# Fitting a minibinder to a dehydrogenase surface

The site on this dehydrogenase from Paenibacillaceae posed a problem of mixed chemistry. Its helices and an adjoining loop presented nonpolar side chains and backbone groups among lysines, glutamates and an arginine. A partner had to cover the nonpolar surface while compensating any polar groups that it deprived of water.

Target sequence: MKHQAKNQQPELPKARNIRRTCQSELYRAIKRMKVWIPEDKVKAAEKLYFQKVAANLVWIHENRSNRQKQLEWWEAHVCDELVAILEVDRQRFADAFKDAYGG

Starting minibinder, 94 residues: HFIEQLYELAQKVNQLAIEVAEAIFDNAPKERIEELLEKQDELYEQLMELNKKVKGNPDDEDSEFERMLVETMKKQLRILRSFILEQLEKIKKQ

Predicted complex (target, then binder):
Amino acid sequence: MKHQAKNQQPELPKARNIRRTCQSELYRAIKRMKVWIPEDKVKAAEKLYFQKVAANLVWIHENRSNRQKQLEWWEAHVCDELVAILEVDRQRFADAFKDAYGG
Amino acid sequence: HFIEQLYELAQKVNQLAIEVAEAIFDNAPKERIEELLEKQDELYEQLMELNKKVKGNPDDEDSEFERMLVETMKKQLRILRSFILEQLEKIKKQ
Repeated sequence: MKHQAKNQQPELPKARNIRRTCQSELYRAIKRMKVWIPEDKVKAAEKLYFQKVAANLVWIHENRSNRQKQLEWWEAHVCDELVAILEVDRQRFADAFKDAYGG
Repeated sequence: HFIEQLYELAQKVNQLAIEVAEAIFDNAPKERIEELLEKQDELYEQLMELNKKVKGNPDDEDSEFERMLVETMKKQLRILRSFILEQLEKIKKQ
């Protein structure tokens, strides 16, 4: 696979990169909980997280250097819906996500 | 009035983002992706029409907020278009 864009700054985020980031963040949180979760639930949670990020991309991008503010957004708008899909303990999940995120 | 039209458009843009993300995640068929491209074009045209009205009162602080909201939606729609076109390219290579 050859890189096509040789001289530009990132103009627009790519869906693949955003999706991989969402997947990685979720996977690290799940791994820290040391609980087995069915693949279909993990996949559903990844889809929801990707949708949430896609709907808020400009705000997330403009605040990309403020990890605390992004984590507050995540906890306020995303965490509960992920917990509902994954069927895990909310406090353990939130703590695991924050720990993986650097908090 | 005018700010209400901007907020209504912002809600449609957010809904489009949800649908685009879903379609990409589920590897939706080409016809669905093309439908989303048409929706993106329609919303971008609506935004450009509203953008023409932003110059109505340069001394008003609400005009600055309206410009910021328009610019935010422009960026969001451009990102969504990039997602859609990337997905169409992926489908063509399959």

All structures and binding outcomes described here were computed, not measured.

In the starting complex, binder helix 1 lay against the target around Lys47, Phe50 and Gln51. Helix 3 reached from the target's Val58 and Glu62 to its Pro13, Lys14 and Ala15. Each trial made one edit to the template, meaning the best design up to that point.

## Trial 1: Leucine in place of Phe83

Per the model, leucine in place of Phe83 probably impaired recognition of the target severely. On helix 3, the phenylalanine had rested against the target's Lys14, Ala15, Ile18 and Leu57, whereas the variant could not be placed with confidence. Leucine is nonpolar but lacks a broad, flat face, so hydrophobicity alone appeared insufficient.

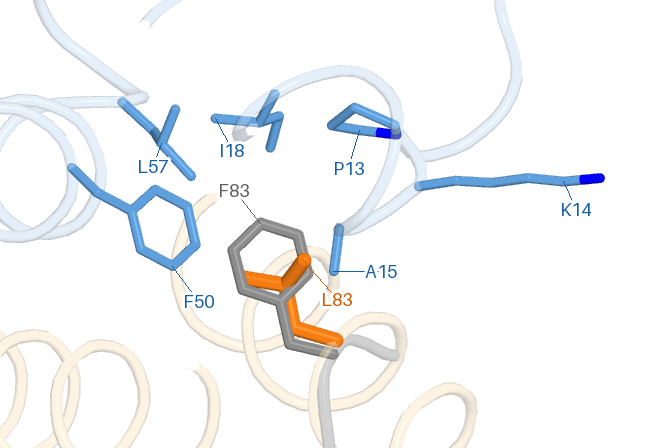
Leucine (orange) in place of Phe83 (gray), with target residues in blue, including Lys14, Ala15, Ile18 and Leu57. Here and below, any dashes link polar atoms that lie close in one sampled model; some don't hold up in repeat predictions, and the text doesn't count them.

## Trial 2: Methionine in place of Phe83

Bearing methionine in place of Phe83, the binder was predicted to bind less strongly. No reliable arrangement of the complex emerged. Methionine can adapt to many nonpolar surfaces, but its slender, flexible chain may have covered this one less well than a rigid ring.

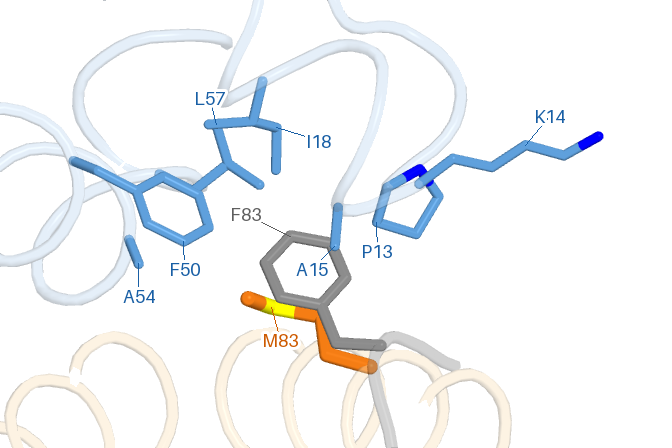
Methionine in place of Phe83, with the target's Ala15, Ile18, Ala54 and Leu57.

## Trial 3: Tyrosine in place of Phe83

Tyrosine in place of Phe83 seemed, in the prediction, to hurt. The aromatic ring was retained, yet the binder's position became uncertain. One possible reason was that the added hydroxyl entered nonpolar surroundings without finding a hydrogen-bond partner.

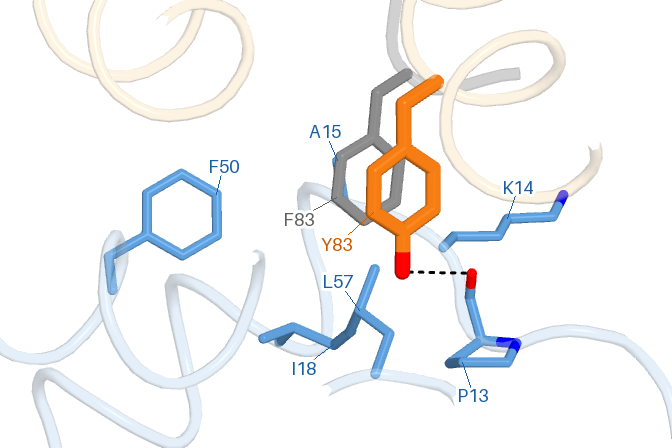
Tyrosine in place of Phe83, with the target's Pro13, Ile18, Phe50 and Leu57.

## Trial 4: Alanine in place of Thr72

The variant with alanine in place of Thr72 was expected to bind less tightly than the template. The threonine, on helix 3, had leaned on the target's Val58. Alanine was perhaps too short to do the same, although the modelled complex was too uncertain to show this.

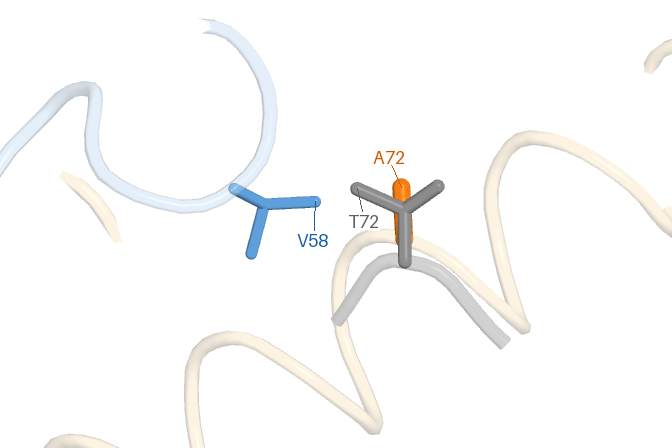
Alanine in place of Thr72, with the target's Val58.

## Trial 5: Isoleucine in place of Asp26

For isoleucine in place of Asp26, the predicted outcome was little or no change in affinity. The aspartate on helix 1 had formed a salt bridge with the target's Lys47, while isoleucine made no lasting contact. That bridge appeared dispensable in this variant, possibly because the binder's Glu22 could also pair with the lysine. The edit was not adopted.

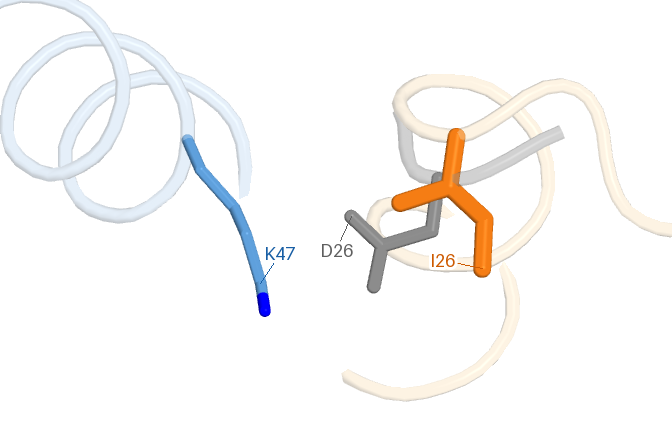
Isoleucine in place of Asp26, with the target's Lys47.

## Trial 6: Alanine in place of Gln76

Against the template, alanine in place of Gln76 was predicted to make a poorer binder. From helix 3, the glutamine had formed a hydrogen bond to the backbone of the target's Ala54. A methyl group cannot supply this directional interaction, which may explain why the variant had no well-defined placement.

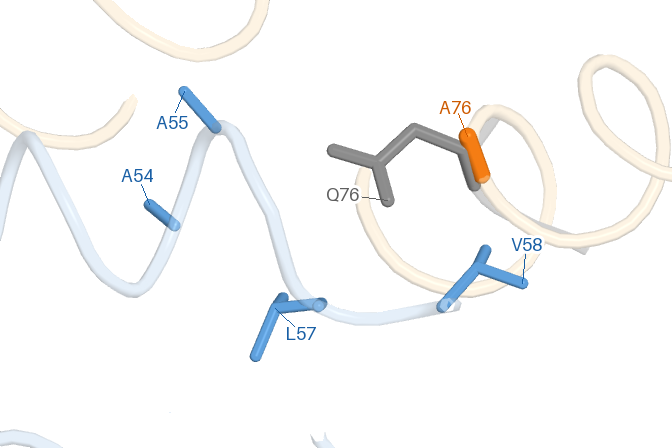
Alanine in place of Gln76, with the target's Ala54, Ala55, Leu57 and Val58.

## Trial 7: Serine in place of Asp26

According to the model, serine in place of Asp26 probably impaired recognition. The binding geometry was left in doubt. Losing the bridge to the target's Lys47 was an incomplete explanation, since isoleucine had given it up without evident cost. Serine's small size and modest helix preference may have left nothing to offset the loss.

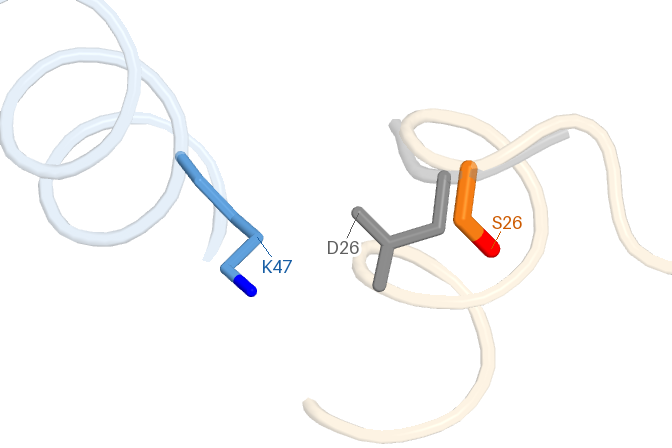
Serine in place of Asp26, with the target's Lys47.

## Trial 8: Alanine in place of Asn14

With alanine in place of Asn14, the binder was computed to bind more strongly, and it became the template. Both residues at this helix 1 position only grazed the target's Ala55, so contacts did not explain the gain. Alanine favors helices much more than asparagine does, and it may have steadied this one.

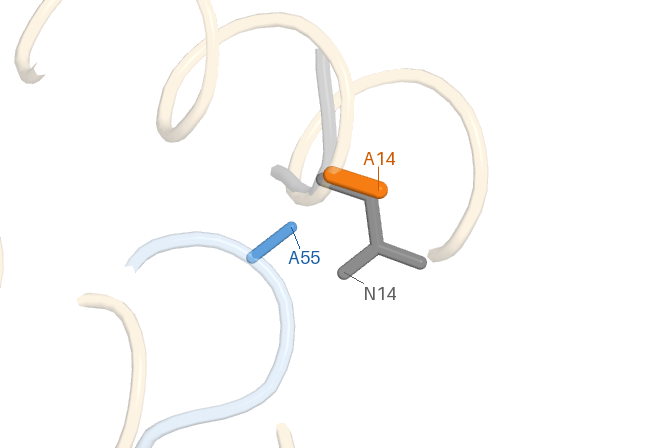
Alanine in place of Asn14, with the target's Ala55.

## Trial 9: Aspartate in place of Lys75

Aspartate in place of Lys75 seemed to hurt predicted binding badly. The lysine on helix 3 had lain against the target's Val58 and formed a salt bridge with its Glu62. The variant yielded no trustworthy complex. Aspartate presumably failed in both roles, offering little hydrocarbon to the valine and a like charge to the glutamate.

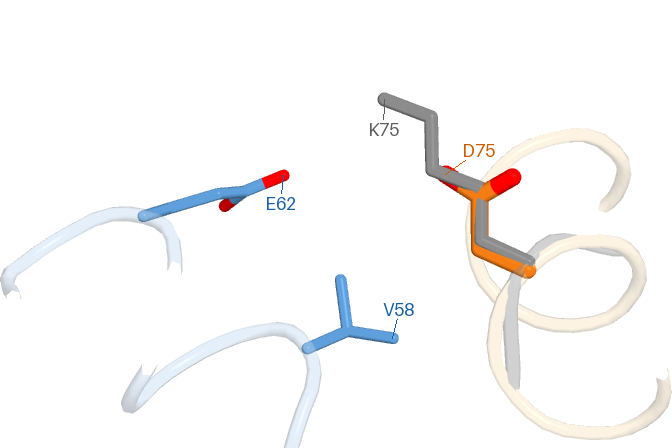
Aspartate in place of Lys75, with the target's Val58 and Glu62.

## Trial 10: Alanine in place of Gly56

The variant with alanine in place of Gly56 was expected to bind more tightly, and the edit joined Ala14 in the template. Neither residue made a persistent target contact from this position on helix 2, although elsewhere the binder's Ser82 now met the target's Leu12. The benefit was probably indirect, since replacing a flexible glycine with alanine commonly stabilizes a helix.

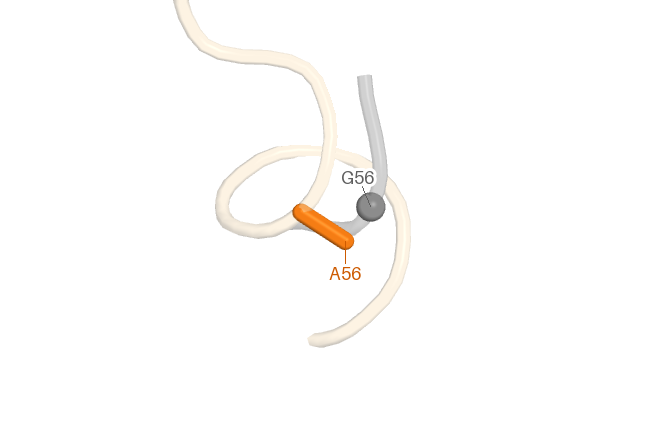
Alanine in place of Gly56, with no target residue near enough to be drawn.

## Trial 11: Glutamine in place of Glu86

For glutamine in place of Glu86, the prediction was a large loss of affinity. This helix 3 glutamate, initially hydrogen-bonded to the backbone of the target's Ala15, formed a salt bridge with the target's Lys14 in the current template. Glutamine touched that lysine and bonded to the Ala15 backbone, but the bridge disappeared, as did the contact between binder Ser82 and target Leu12. Because the two side chains are similar in size, charge was the likely difference.

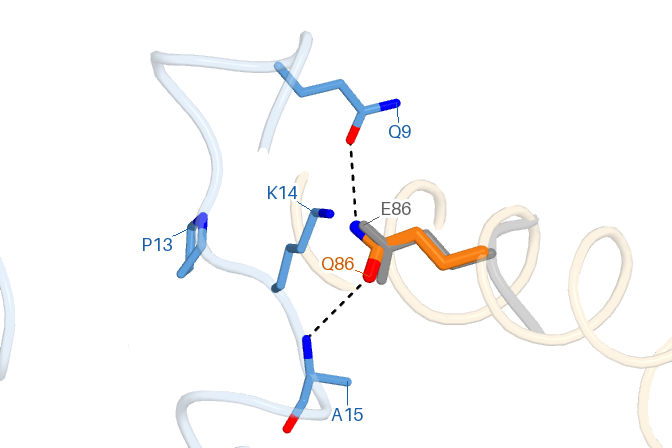
Glutamine in place of Glu86, with the target's Gln9, Pro13, Lys14 and Ala15.

## Trial 12: Isoleucine in place of Ala14

Relative to the template, isoleucine in place of Ala14 was predicted to make a far poorer binder. The larger residue still only brushed the target's Ala55, and the binder's Ile18, one turn along, lost its packing against the target's Gln51. Taken with the asparagine result, this suggested that position 14 was best served by a small residue that left the helix undisturbed.

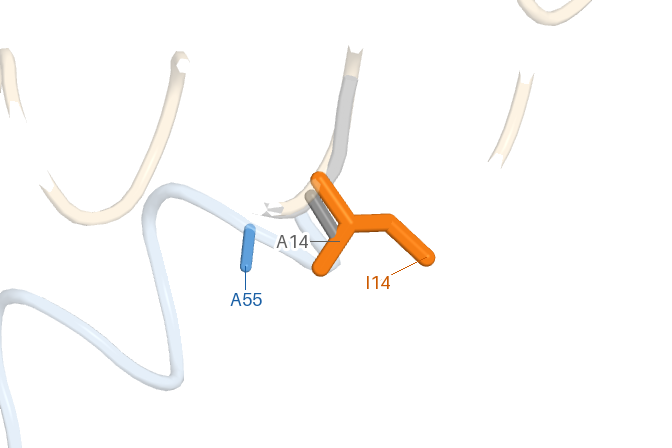
Isoleucine in place of Ala14, with the target's Ala55.

## Trial 13: Methionine in place of Phe83, on the later template

Per the model, methionine in place of Phe83 probably impaired recognition greatly in the template carrying Ala14 and Ala56. The ring's contacts with the target's Lys14, Ala15, Ile18 and Leu57 again gave way to an uncertain complex. Gains elsewhere had apparently not relieved the need for that ring.

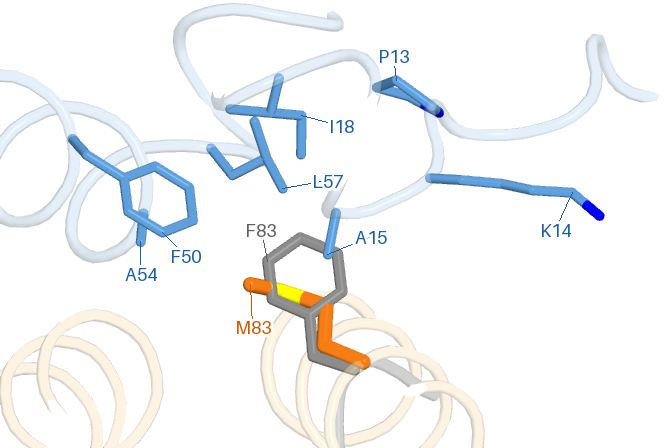
Methionine in place of Phe83, with the target's Lys14, Ala15, Ile18 and Leu57.

## Trial 14: Proline in place of Ala21

Bearing proline in place of Ala21, the binder was predicted to bind far less strongly. Proline kept alanine's contacts with the target's Phe50 and Gln51 and also reached its Ala54. The binder's Phe83 and Glu86 gained contacts with target Ala54 and Ala15, respectively, while binder Ile18 stopped packing against target Gln51. Proline lacks the amide hydrogen needed within a helix, so strain in helix 1 plausibly outweighed the added contacts.

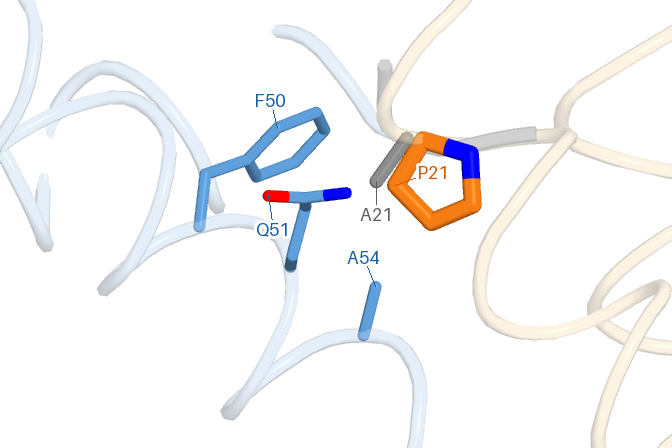
Proline in place of Ala21, with the target's Phe50, Gln51 and Ala54.

## Trial 15: Valine in place of Phe25

Valine in place of Phe25 appeared to hurt modelled binding. The ring on helix 1 had spread across the target's Arg19, Lys43, Glu46, Lys47 and Phe50, and valine no longer reached Lys43 or Glu46. New hydrogen bonds from binder Glu86 to the target backbone at Ala15 and Arg16 did not make up the difference. Long charged side chains have hydrocarbon stems, which the ring probably covered better.

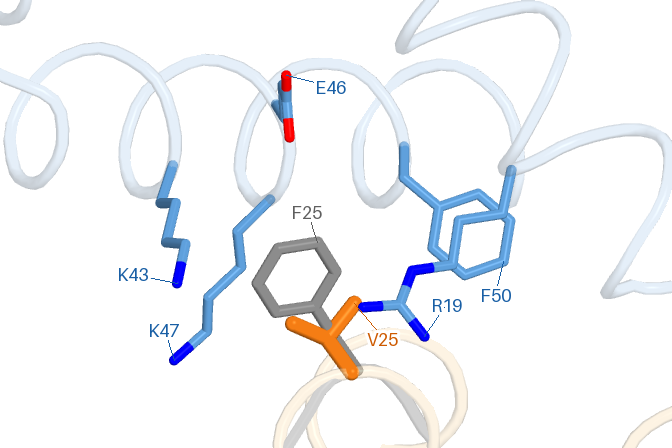
Valine in place of Phe25, with the target's Arg19, Lys43, Glu46, Lys47 and Phe50.

## Trial 16: Aspartate in place of Glu22

The variant with aspartate in place of Glu22 was expected to bind far less tightly than the template. The salt bridge and packing with the target's Lys47 survived, and binder Glu86 gained a hydrogen bond to the backbone of target Ala15. On helix 1, however, Ile18 lost its backbone hydrogen bond and packing with target Gln51, and Phe25 parted from target Phe50. The shorter acid may have kept its partner by pulling the helix out of position.

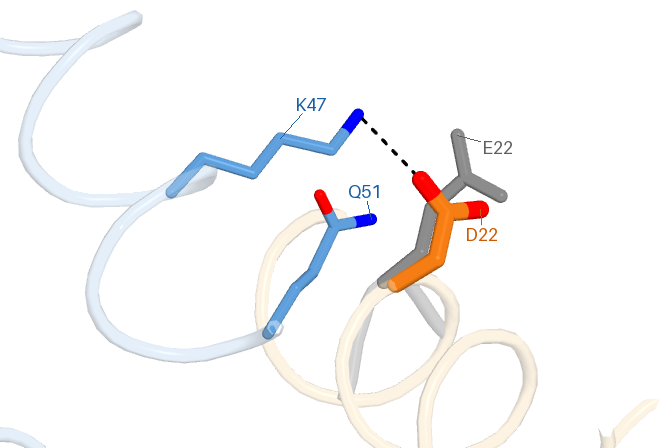
Aspartate in place of Glu22, with the target's Lys47 and Gln51.

## Trial 17: Tryptophan in place of Phe83

For tryptophan in place of Phe83, the predicted outcome was a large gain of affinity, and the edit was kept. The indole preserved the contacts with the target's Lys14, Ala15, Ile18 and Leu57, extended to its Phe50 and Ala54, and formed a hydrogen bond to its Pro13 backbone. Binder Ala17 also met target Ala54, while binder Ser82 left target Leu12. Tryptophan seemed to offer what leucine, methionine and tyrosine had not: a broader aromatic face together with a well-placed donor.

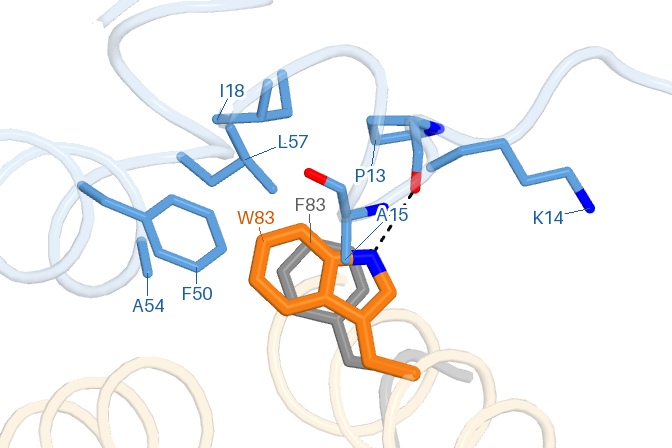
Tryptophan in place of Phe83, with the target's Pro13, Ile18, Phe50, Ala54 and Leu57.

## The resulting design

The best design carried alanine in place of Asn14, alanine in place of Gly56 and tryptophan in place of Phe83. It was predicted to bind far better than the starting design, and its interface was modelled with confidence.

Final sequence: HFIEQLYELAQKVAQLAIEVAEAIFDNAPKERIEELLEKQDELYEQLMELNKKVKANPDDEDSEFERMLVETMKKQLRILRSWILEQLEKIKKQ

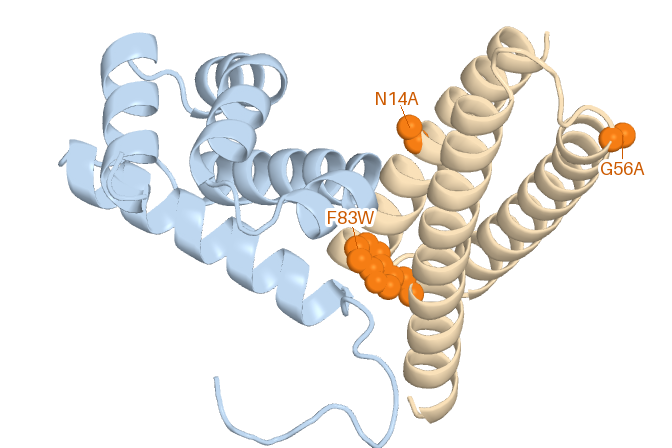
The whole final complex, with the target in pale blue, the binder in pale orange and the side chains that differ from the start as orange spheres.

## What the target asked of a binder

On binder helix 3, the predictions favored tryptophan at 83, covering nonpolar surface while bonding to the target's loop. They also favored threonine at 72 and lysine at 75 beside the target's Val58, with the lysine paired to its Glu62, and glutamine at 76 for a hydrogen bond to the target backbone. Glutamate was preferred to glutamine at 86, although it was not among the final design's contacts.

On helix 1, they favored a broad ring at 25 and an acid of glutamate's length at 22, facing the target's Lys47. Position 26 accepted aspartate or isoleucine but fared worse with serine. Small, helix-forming alanine was preferred at 14 and 21, and at 56 on helix 2.

The predictions argued against leucine, methionine or tyrosine at 83, shorter side chains at 22, 25, 72 or 76, an acid at 75, branched bulk at 14 and proline within helix 1.